# Fitting a minibinder to the strands and acidic loops of a DUF5606 protein

The site on the DUF5606 domain-containing protein from Hydrotalea sp. posed a mixed chemical problem. Aromatic rings lay among serines, histidines and acidic side chains, so a binder had to cover nonpolar surface without stranding polar groups that would otherwise face water. All structures and binding outcomes described here were computational predictions, and none came from an assay.

Target sequence: MEYRKLIAISGMSGLFELAGSKTDGAIVRSLDDNITKFVSSRVHHFSHIESIEIFTVRENVNLVEVFKAMDKSSEVIPSEKDPKAILNYFKKVYPEMDFDRVYASDMKKMVRWYGIIKQNDIAIELPELSDSEEVATEG

Starting 73-residue helical minibinder: SRLERRARRVERELLEQRRRLREGERYTIEEAEMFLEQSRFVRRYRGRSRLMNRVAELFREVNSLLLHADRYQ

A model of the two together, with the target as the first chain:
Amino acid sequence: MEYRKLIAISGMSGLFELAGSKTDGAIVRSLDDNITKFVSSRVHHFSHIESIEIFTVRENVNLVEVFKAMDKSSEVIPSEKDPKAILNYFKKVYPEMDFDRVYASDMKKMVRWYGIIKQNDIAIELPELSDSEEVATEG
Amino acid sequence: SRLERRARRVERELLEQRRRLREGERYTIEEAEMFLEQSRFVRRYRGRSRLMNRVAELFREVNSLLLHADRYQ
Repeated sequence: MEYRKLIAISGMSGLFELAGSKTDGAIVRSLDDNITKFVSSRVHHFSHIESIEIFTVRENVNLVEVFKAMDKSSEVIPSEKDPKAILNYFKKVYPEMDFDRVYASDMKKMVRWYGIIKQNDIAIELPELSDSEEVATEG
Repeated sequence: SRLERRARRVERELLEQRRRLREGERYTIEEAEMFLEQSRFVRRYRGRSRLMNRVAELFREVNSLLLHADRYQ
């Protein structure tokens, strides 16, 4: 299962794999219980994990960079239920993060999502950009 | 240029996405896929021009609205 297929869904805990799209929703597989189901887009926000950026004191970074930093760190992963431990963790692991703009709820999500990603042996990587990265020679 | 025309289109799209999200509209899977393509565009061209920096800032704003919309996490 590839990182680029990871989906977050509002109102539903955890992460999902997009298995198909339909006019009025999506067919997704829960990474927690491996159950495939239809989810209506009329009541839920869908987000690709690949598209998420995290505020830093400089440029935003893709969320994948935060997960890579977590992979490289020897710091103990905190409980998602302990906001002070989570903040202290990210201050050590990703100190460039803009803690004034990244909320405690965002960091809690990152800890939860990271746990699911590791439990499912998902490689933390972005896909290569398309072959359409032609030099933009303006005529 | 092609890049400039694409950047202006993406800017207009992100402005509308921001407006709709501020009004409480939900993101369909089709809109999530559009945002994914916008994220790849921003990742590739961020910093190339003032226009692309504006696009990246709009992308950051829409990203924040989406990230914070989920009340169950």

Each trial modified the incumbent, meaning the best design so far. Target residues are labelled as such, and all others belong to the binder.

## The first helix and the loop after it

Trial 1 put alanine in place of Arg26 and scored level with the starting design, which stayed. This loop arginine had packed against target Val43, His44 and His45 and hydrogen-bonded to the valine's backbone. Alanine touched only target Arg42 and Val43, suggesting that the long side chain was dispensable.

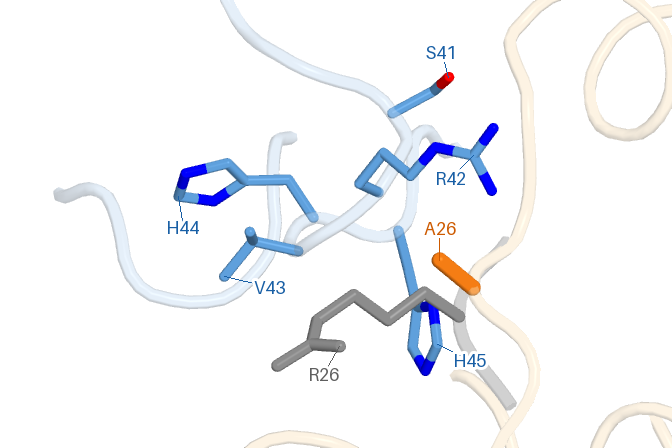
Alanine (orange) in place of Arg26 (gray), beside target residues Ser41 through His45 (blue). Each close-up shows one of several predicted models, with close polar atoms joined by dashes; a bond that most other predictions lack is treated as absent in the text.

Glutamine in place of Glu13, in trial 2, made no appreciable difference and was not kept. Neither side chain on the first helix had lasting contact with the target.

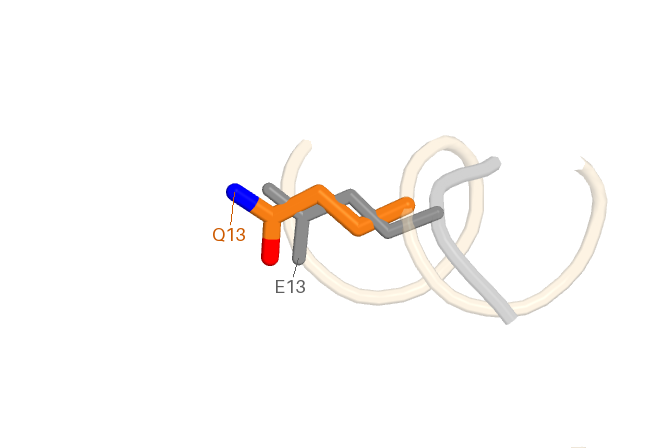
Glutamine in place of Glu13, with no target residue near enough to show.

## The second and third helices and their surroundings

Trial 3 combined aspartate in place of Asn53 with tyrosine in place of Arg60. It scored above the incumbent, and both replacements were carried forward. On the third helix, position 53 made no steady target contact either way. Tyrosine kept arginine's packing against target Phe55 and Asn60 and added target Glu53. An aromatic ring plausibly suited this loop surface, although the replacements were not tested separately.

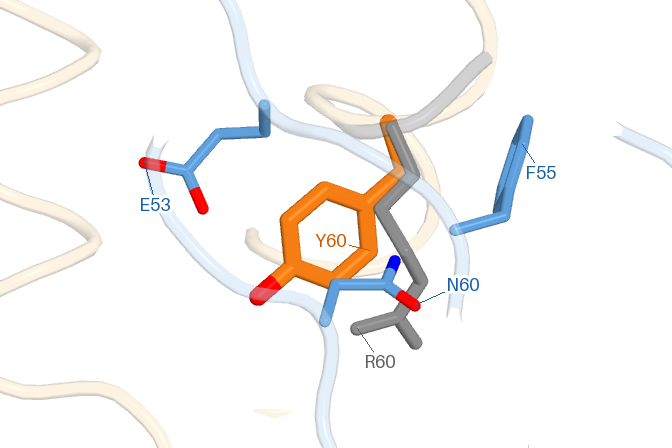
Tyrosine in place of Arg60, with target Glu53, Phe55 and Asn60.

With glycine in place of Leu36 and phenylalanine in place of Arg71, trial 4 scored far below the incumbent. Leucine, on the second helix, had covered target His48, Glu50 and Ser51, while arginine had hydrogen-bonded to target Ser105. The variant could not be placed reliably on the target, so its contacts were unknown. Glycine removes packing surface and tends to loosen helices, but either replacement could have contributed.

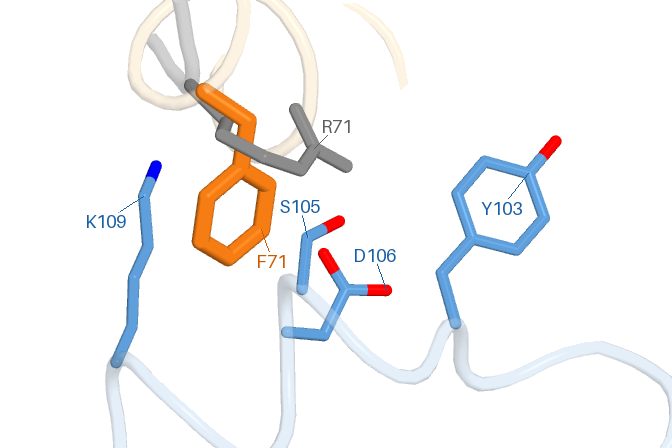
Phenylalanine in place of Arg71, near target Tyr103, Ser105, Asp106 and Lys109.

Trial 5, phenylalanine in place of Tyr45, roughly tied with the incumbent and was set aside. At the end of the second helix, tyrosine had only grazed target Glu133. Phenylalanine rested against target Glu134, which also gained a salt bridge from binder Arg44, yet these additions brought no evident benefit.

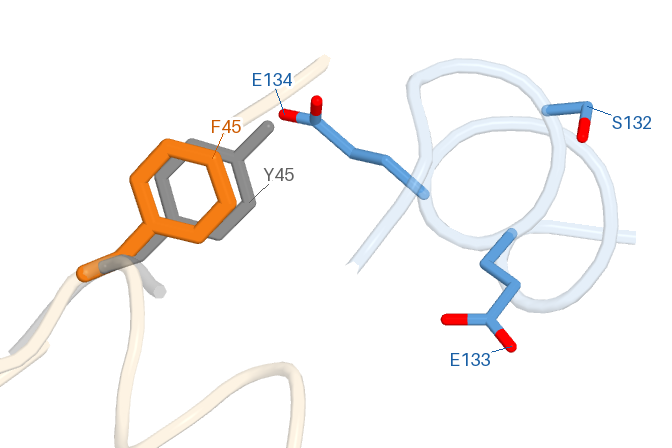
Phenylalanine in place of Tyr45, alongside target Ser132, Glu133 and Glu134.

Threonine in place of Arg26 and phenylalanine in place of Arg43 were disfavored by the calculation in trial 6. Threonine stayed against the same target loop, with backbone hydrogen bonding shifted from target Arg42 and Val43 to target Ser41. Phenylalanine traded a salt bridge with target Glu50 for packing against target Leu129. Since position 26 had tolerated alanine, the lost charge pair was the likelier cause.

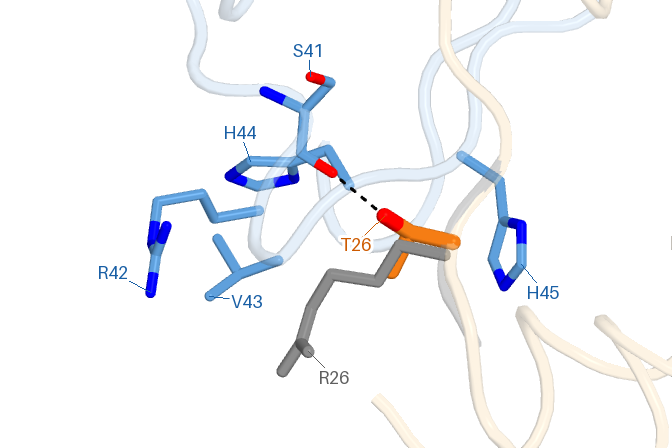
Threonine in place of Arg26, with target Ser41 through His45.

In trial 7, methionine in place of Leu21 and lysine in place of Tyr45 scored on a par with the incumbent, and neither was retained. Methionine leaned on target His45, which leucine had merely brushed, while lysine lost tyrosine's marginal contact with target Glu133. Position 45 again appeared permissive.

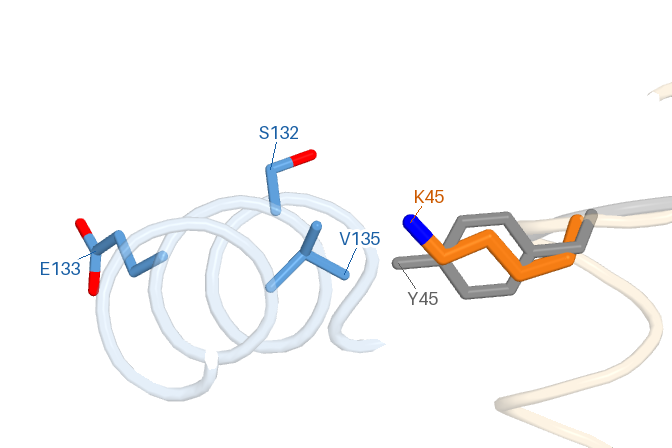
Lysine in place of Tyr45, near target Ser132, Glu133 and Val135.

## The target's strands and adjoining acidic surface

Trial 8 introduced methionine in place of Ala32, was favored by the calculation, and became the incumbent. From the second helix, alanine had reached only target Phe46, whereas methionine lay along target Phe46, Ser47 and His48. Its flexible, nonpolar chain probably filled unused space over this strand. Nearby contacts also shifted: binder Arg43 gained a hydrogen bond to the backbone of target Glu50, and binder Tyr27 lost its backbone pairing with target Phe46.

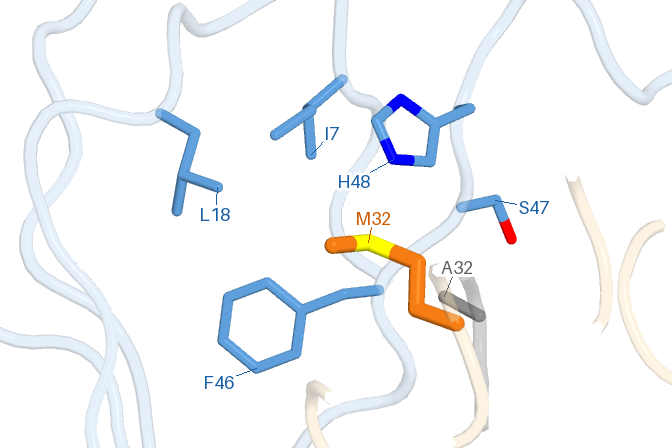
Methionine in place of Ala32, with target Ile7, Leu18, Phe46, Ser47 and His48.

Leucine in place of Phe35 and alanine in place of Phe59 left trial 9 scoring far below the incumbent. The rings had rested on target Ser51 and Glu53, respectively. Leucine scarcely reached the serine, alanine lost steady contact, and binder Tyr60 came off target Phe55. Aromatic bulk seemed useful even against polar residues, though the loss could not be assigned to one ring.

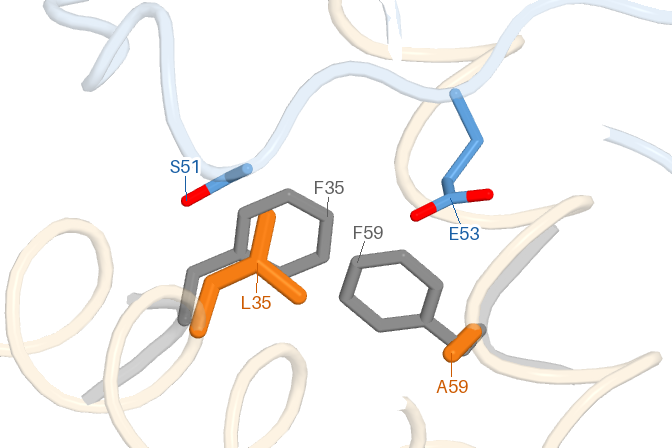
Leucine in place of Phe35 and alanine in place of Phe59, with target Ser51 and Glu53.

Trial 10 paired valine in place of Tyr60 with phenylalanine in place of Tyr72 and scored below the incumbent. Position 72 had no stable target contact in either form, and valine retained tyrosine's partners, target Glu53, Phe55 and Asn60, so these contacts did not explain the result. Valine's smaller surface and poorer fit in helices may have mattered. Elsewhere, binder Arg43 lost its hydrogen bond to the backbone of target Glu50.

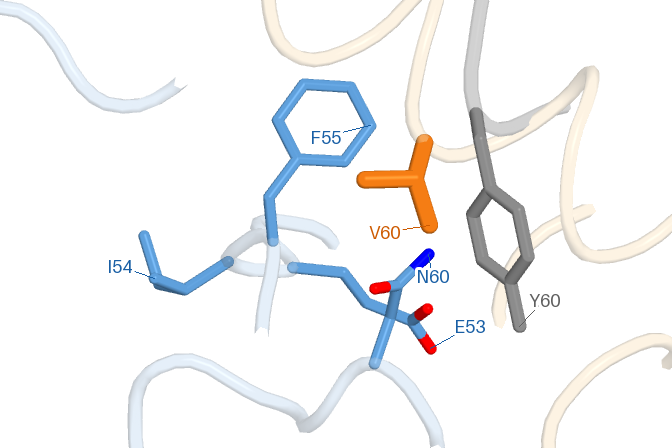
Valine in place of Tyr60, beside target Glu53, Ile54, Phe55 and Asn60.

Glutamine in place of Met32 and asparagine in place of Leu36, in trial 11, were strongly disfavored by the calculation. Glutamine still touched target Phe46 and hydrogen-bonded to its backbone, but gave up target Ser47 and His48. Asparagine kept leucine's neighbors, target His48 and Glu50. Amides are costly to pull out of water, so the pair suggested that this patch preferred nonpolar cover to an added hydrogen bond.

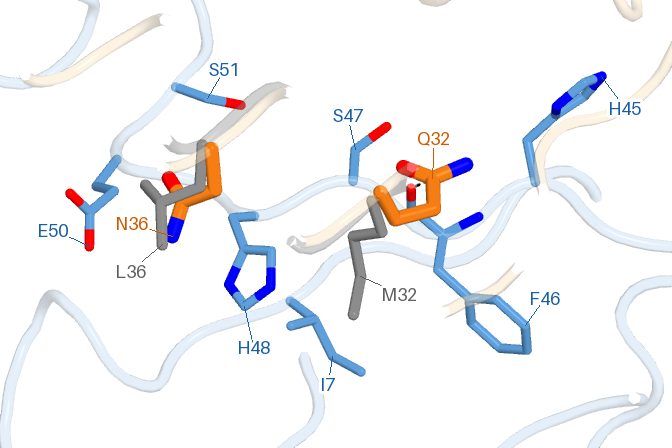
Glutamine in place of Met32 and asparagine in place of Leu36, with target residues including Phe46, Ser47, His48 and Glu50.

## The binder's loop and the helical faces beyond it

Trial 12 used proline in place of Arg26 and serine in place of Tyr27. It scored above the incumbent and succeeded it. Proline kept arginine's packing against target Arg42 but not its contacts with target His45, against which binder Leu21 now settled. Tyrosine had only skimmed the surface, whereas serine hydrogen-bonded through its backbone to target Ser41 and through its hydroxyl to the backbone of target His44. The smaller residue may have let the loop approach while proline stiffened it, but their contributions were not separated.

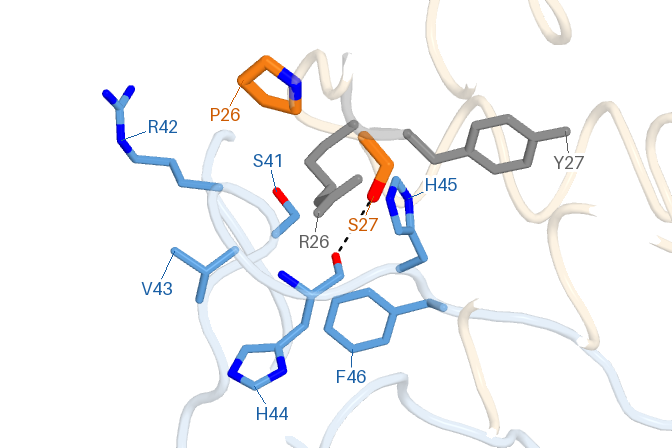
Proline in place of Arg26 and serine in place of Tyr27, along target Ser41 through Phe46.

Arginine in place of His68 scored about even with the incumbent in trial 13 and was not adopted. Both residues, late in the third helix, packed against target Tyr103. Arginine turned a hydrogen bond with target Asp106 into a salt bridge and also bonded to the backbone of target Arg101. The cost of desolvating and ordering it perhaps cancelled those gains.

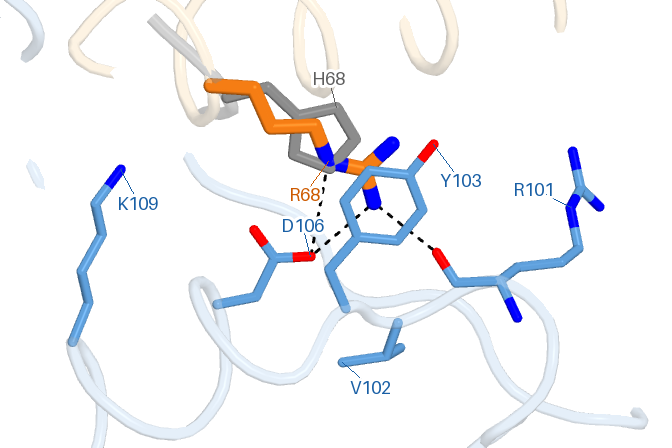
Arginine in place of His68, with target Arg101, Val102, Tyr103, Asp106 and Lys109.

For trial 14, asparagine in place of Glu33 and glutamine in place of Arg40 gave essentially no change, and the incumbent stood. Asparagine preserved the hydrogen bond to target His48, though not the packing. Glutamine exchanged the salt bridge with target Glu50 for a hydrogen bond and still touched target Leu129. Neutral polar groups apparently sufficed when introduced together.

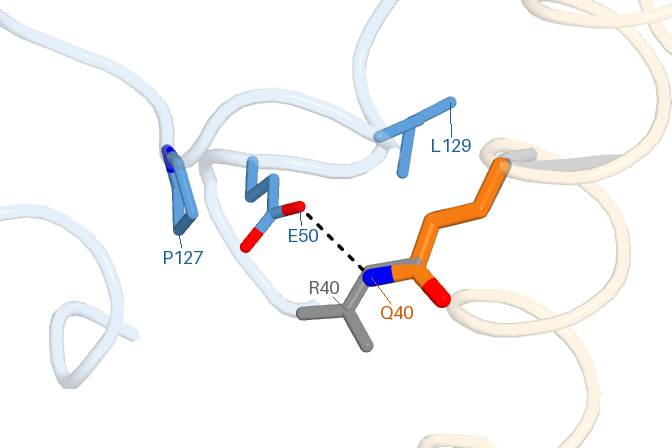
Glutamine in place of Arg40, near target Glu50, Pro127 and Leu129.

Trial 15 placed arginine in place of Ile29 and was disfavored by the calculation. Early in the second helix, isoleucine had nestled against target Ser21, Ala26 and Phe46. Arginine offered only a hydrogen bond to that serine, probably a poor exchange for covering a largely nonpolar patch.

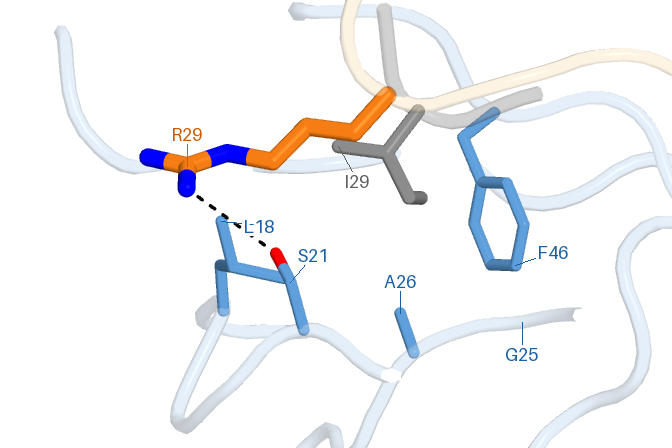
Arginine in place of Ile29, with target Leu18, Ser21, Gly25, Ala26 and Phe46.

With phenylalanine in place of Ser27 and aspartate in place of Gln73, trial 16 scored below the incumbent. Phenylalanine engaged target His45, but serine's hydrogen bonds to target Ser41 and His44 disappeared, as did binder Leu21's packing. The terminal replacement lost only faint contact with target Ser10 and Gly11, making the loop the more plausible cause.

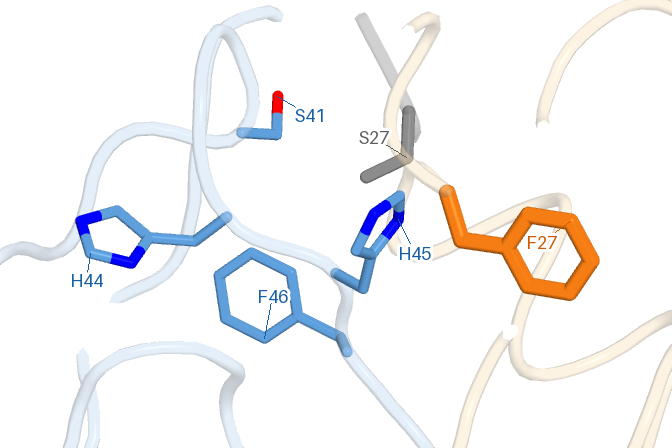
Phenylalanine in place of Ser27, beside target Ser41, His44, His45 and Phe46.

Proline in place of Leu36 and aspartate in place of Arg43 were heavily disfavored by the calculation in trial 17. Proline kept contact with target His48 but lost target Glu50, and may have distorted the helix. Aspartate gave up arginine's salt bridge and hydrogen bond to target Glu50 and brought negative charge close to target Glu53. Both changes were credible liabilities.

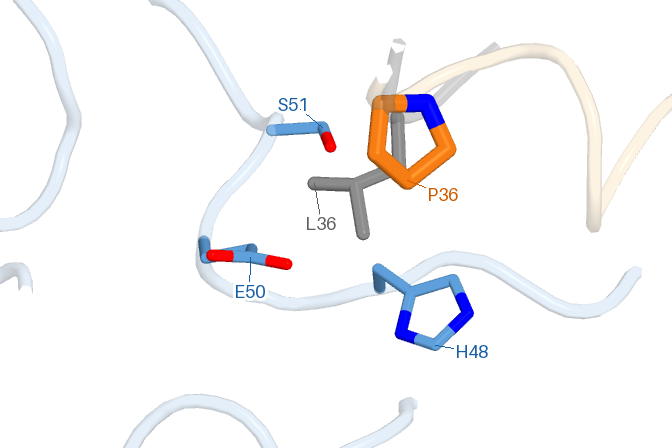
Proline in place of Leu36, with target His48, Glu50 and Ser51.

## The interface as a whole

The best design came from trial 12. It carried Pro26, Ser27, Met32, Asp53 and Tyr60, scored far above the start, and had a confidently predicted interface.

Final sequence: SRLERRARRVERELLEQRRRLREGEPSTIEEMEMFLEQSRFVRRYRGRSRLMDRVAELFYEVNSLLLHADRYQ

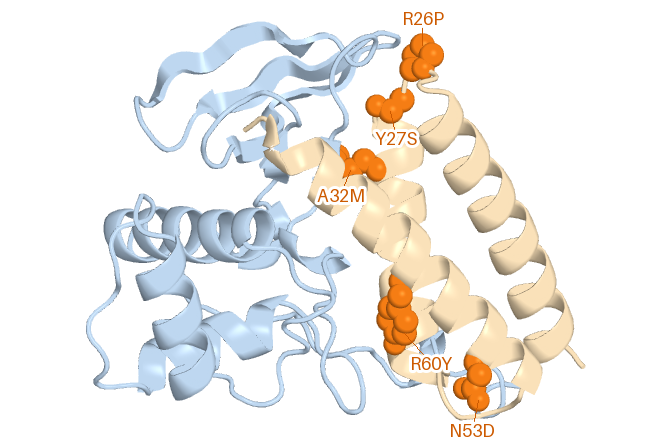
The final complex, with the target pale blue, the binder pale orange and side chains that differ from the start as orange spheres.

The predictions favored nonpolar side chains at binder positions 29, 32 and 36, covering the surface around target Phe46 and His48. Methionine at 32 was the only gain isolated by a single replacement. Paired replacements pointed toward aromatic rings at 35, 59 and 60, facing target Ser51, Glu53 and Phe55, and toward arginine at 43 opposite target Glu50. They also supported a compact proline and serine at 26 and 27, with the serine hydrogen-bonding to the target's backbone.

Designs fared worse when they put charge at binder position 29, restored a ring at 27, shrank the interface aromatics, removed the positive charge at 43, or carried glycine, asparagine or proline at 36. Positions 13, 33, 40, 45 and 68 tolerated what was tried, and extra salt bridges at the margins brought no clear gain in predicted binding.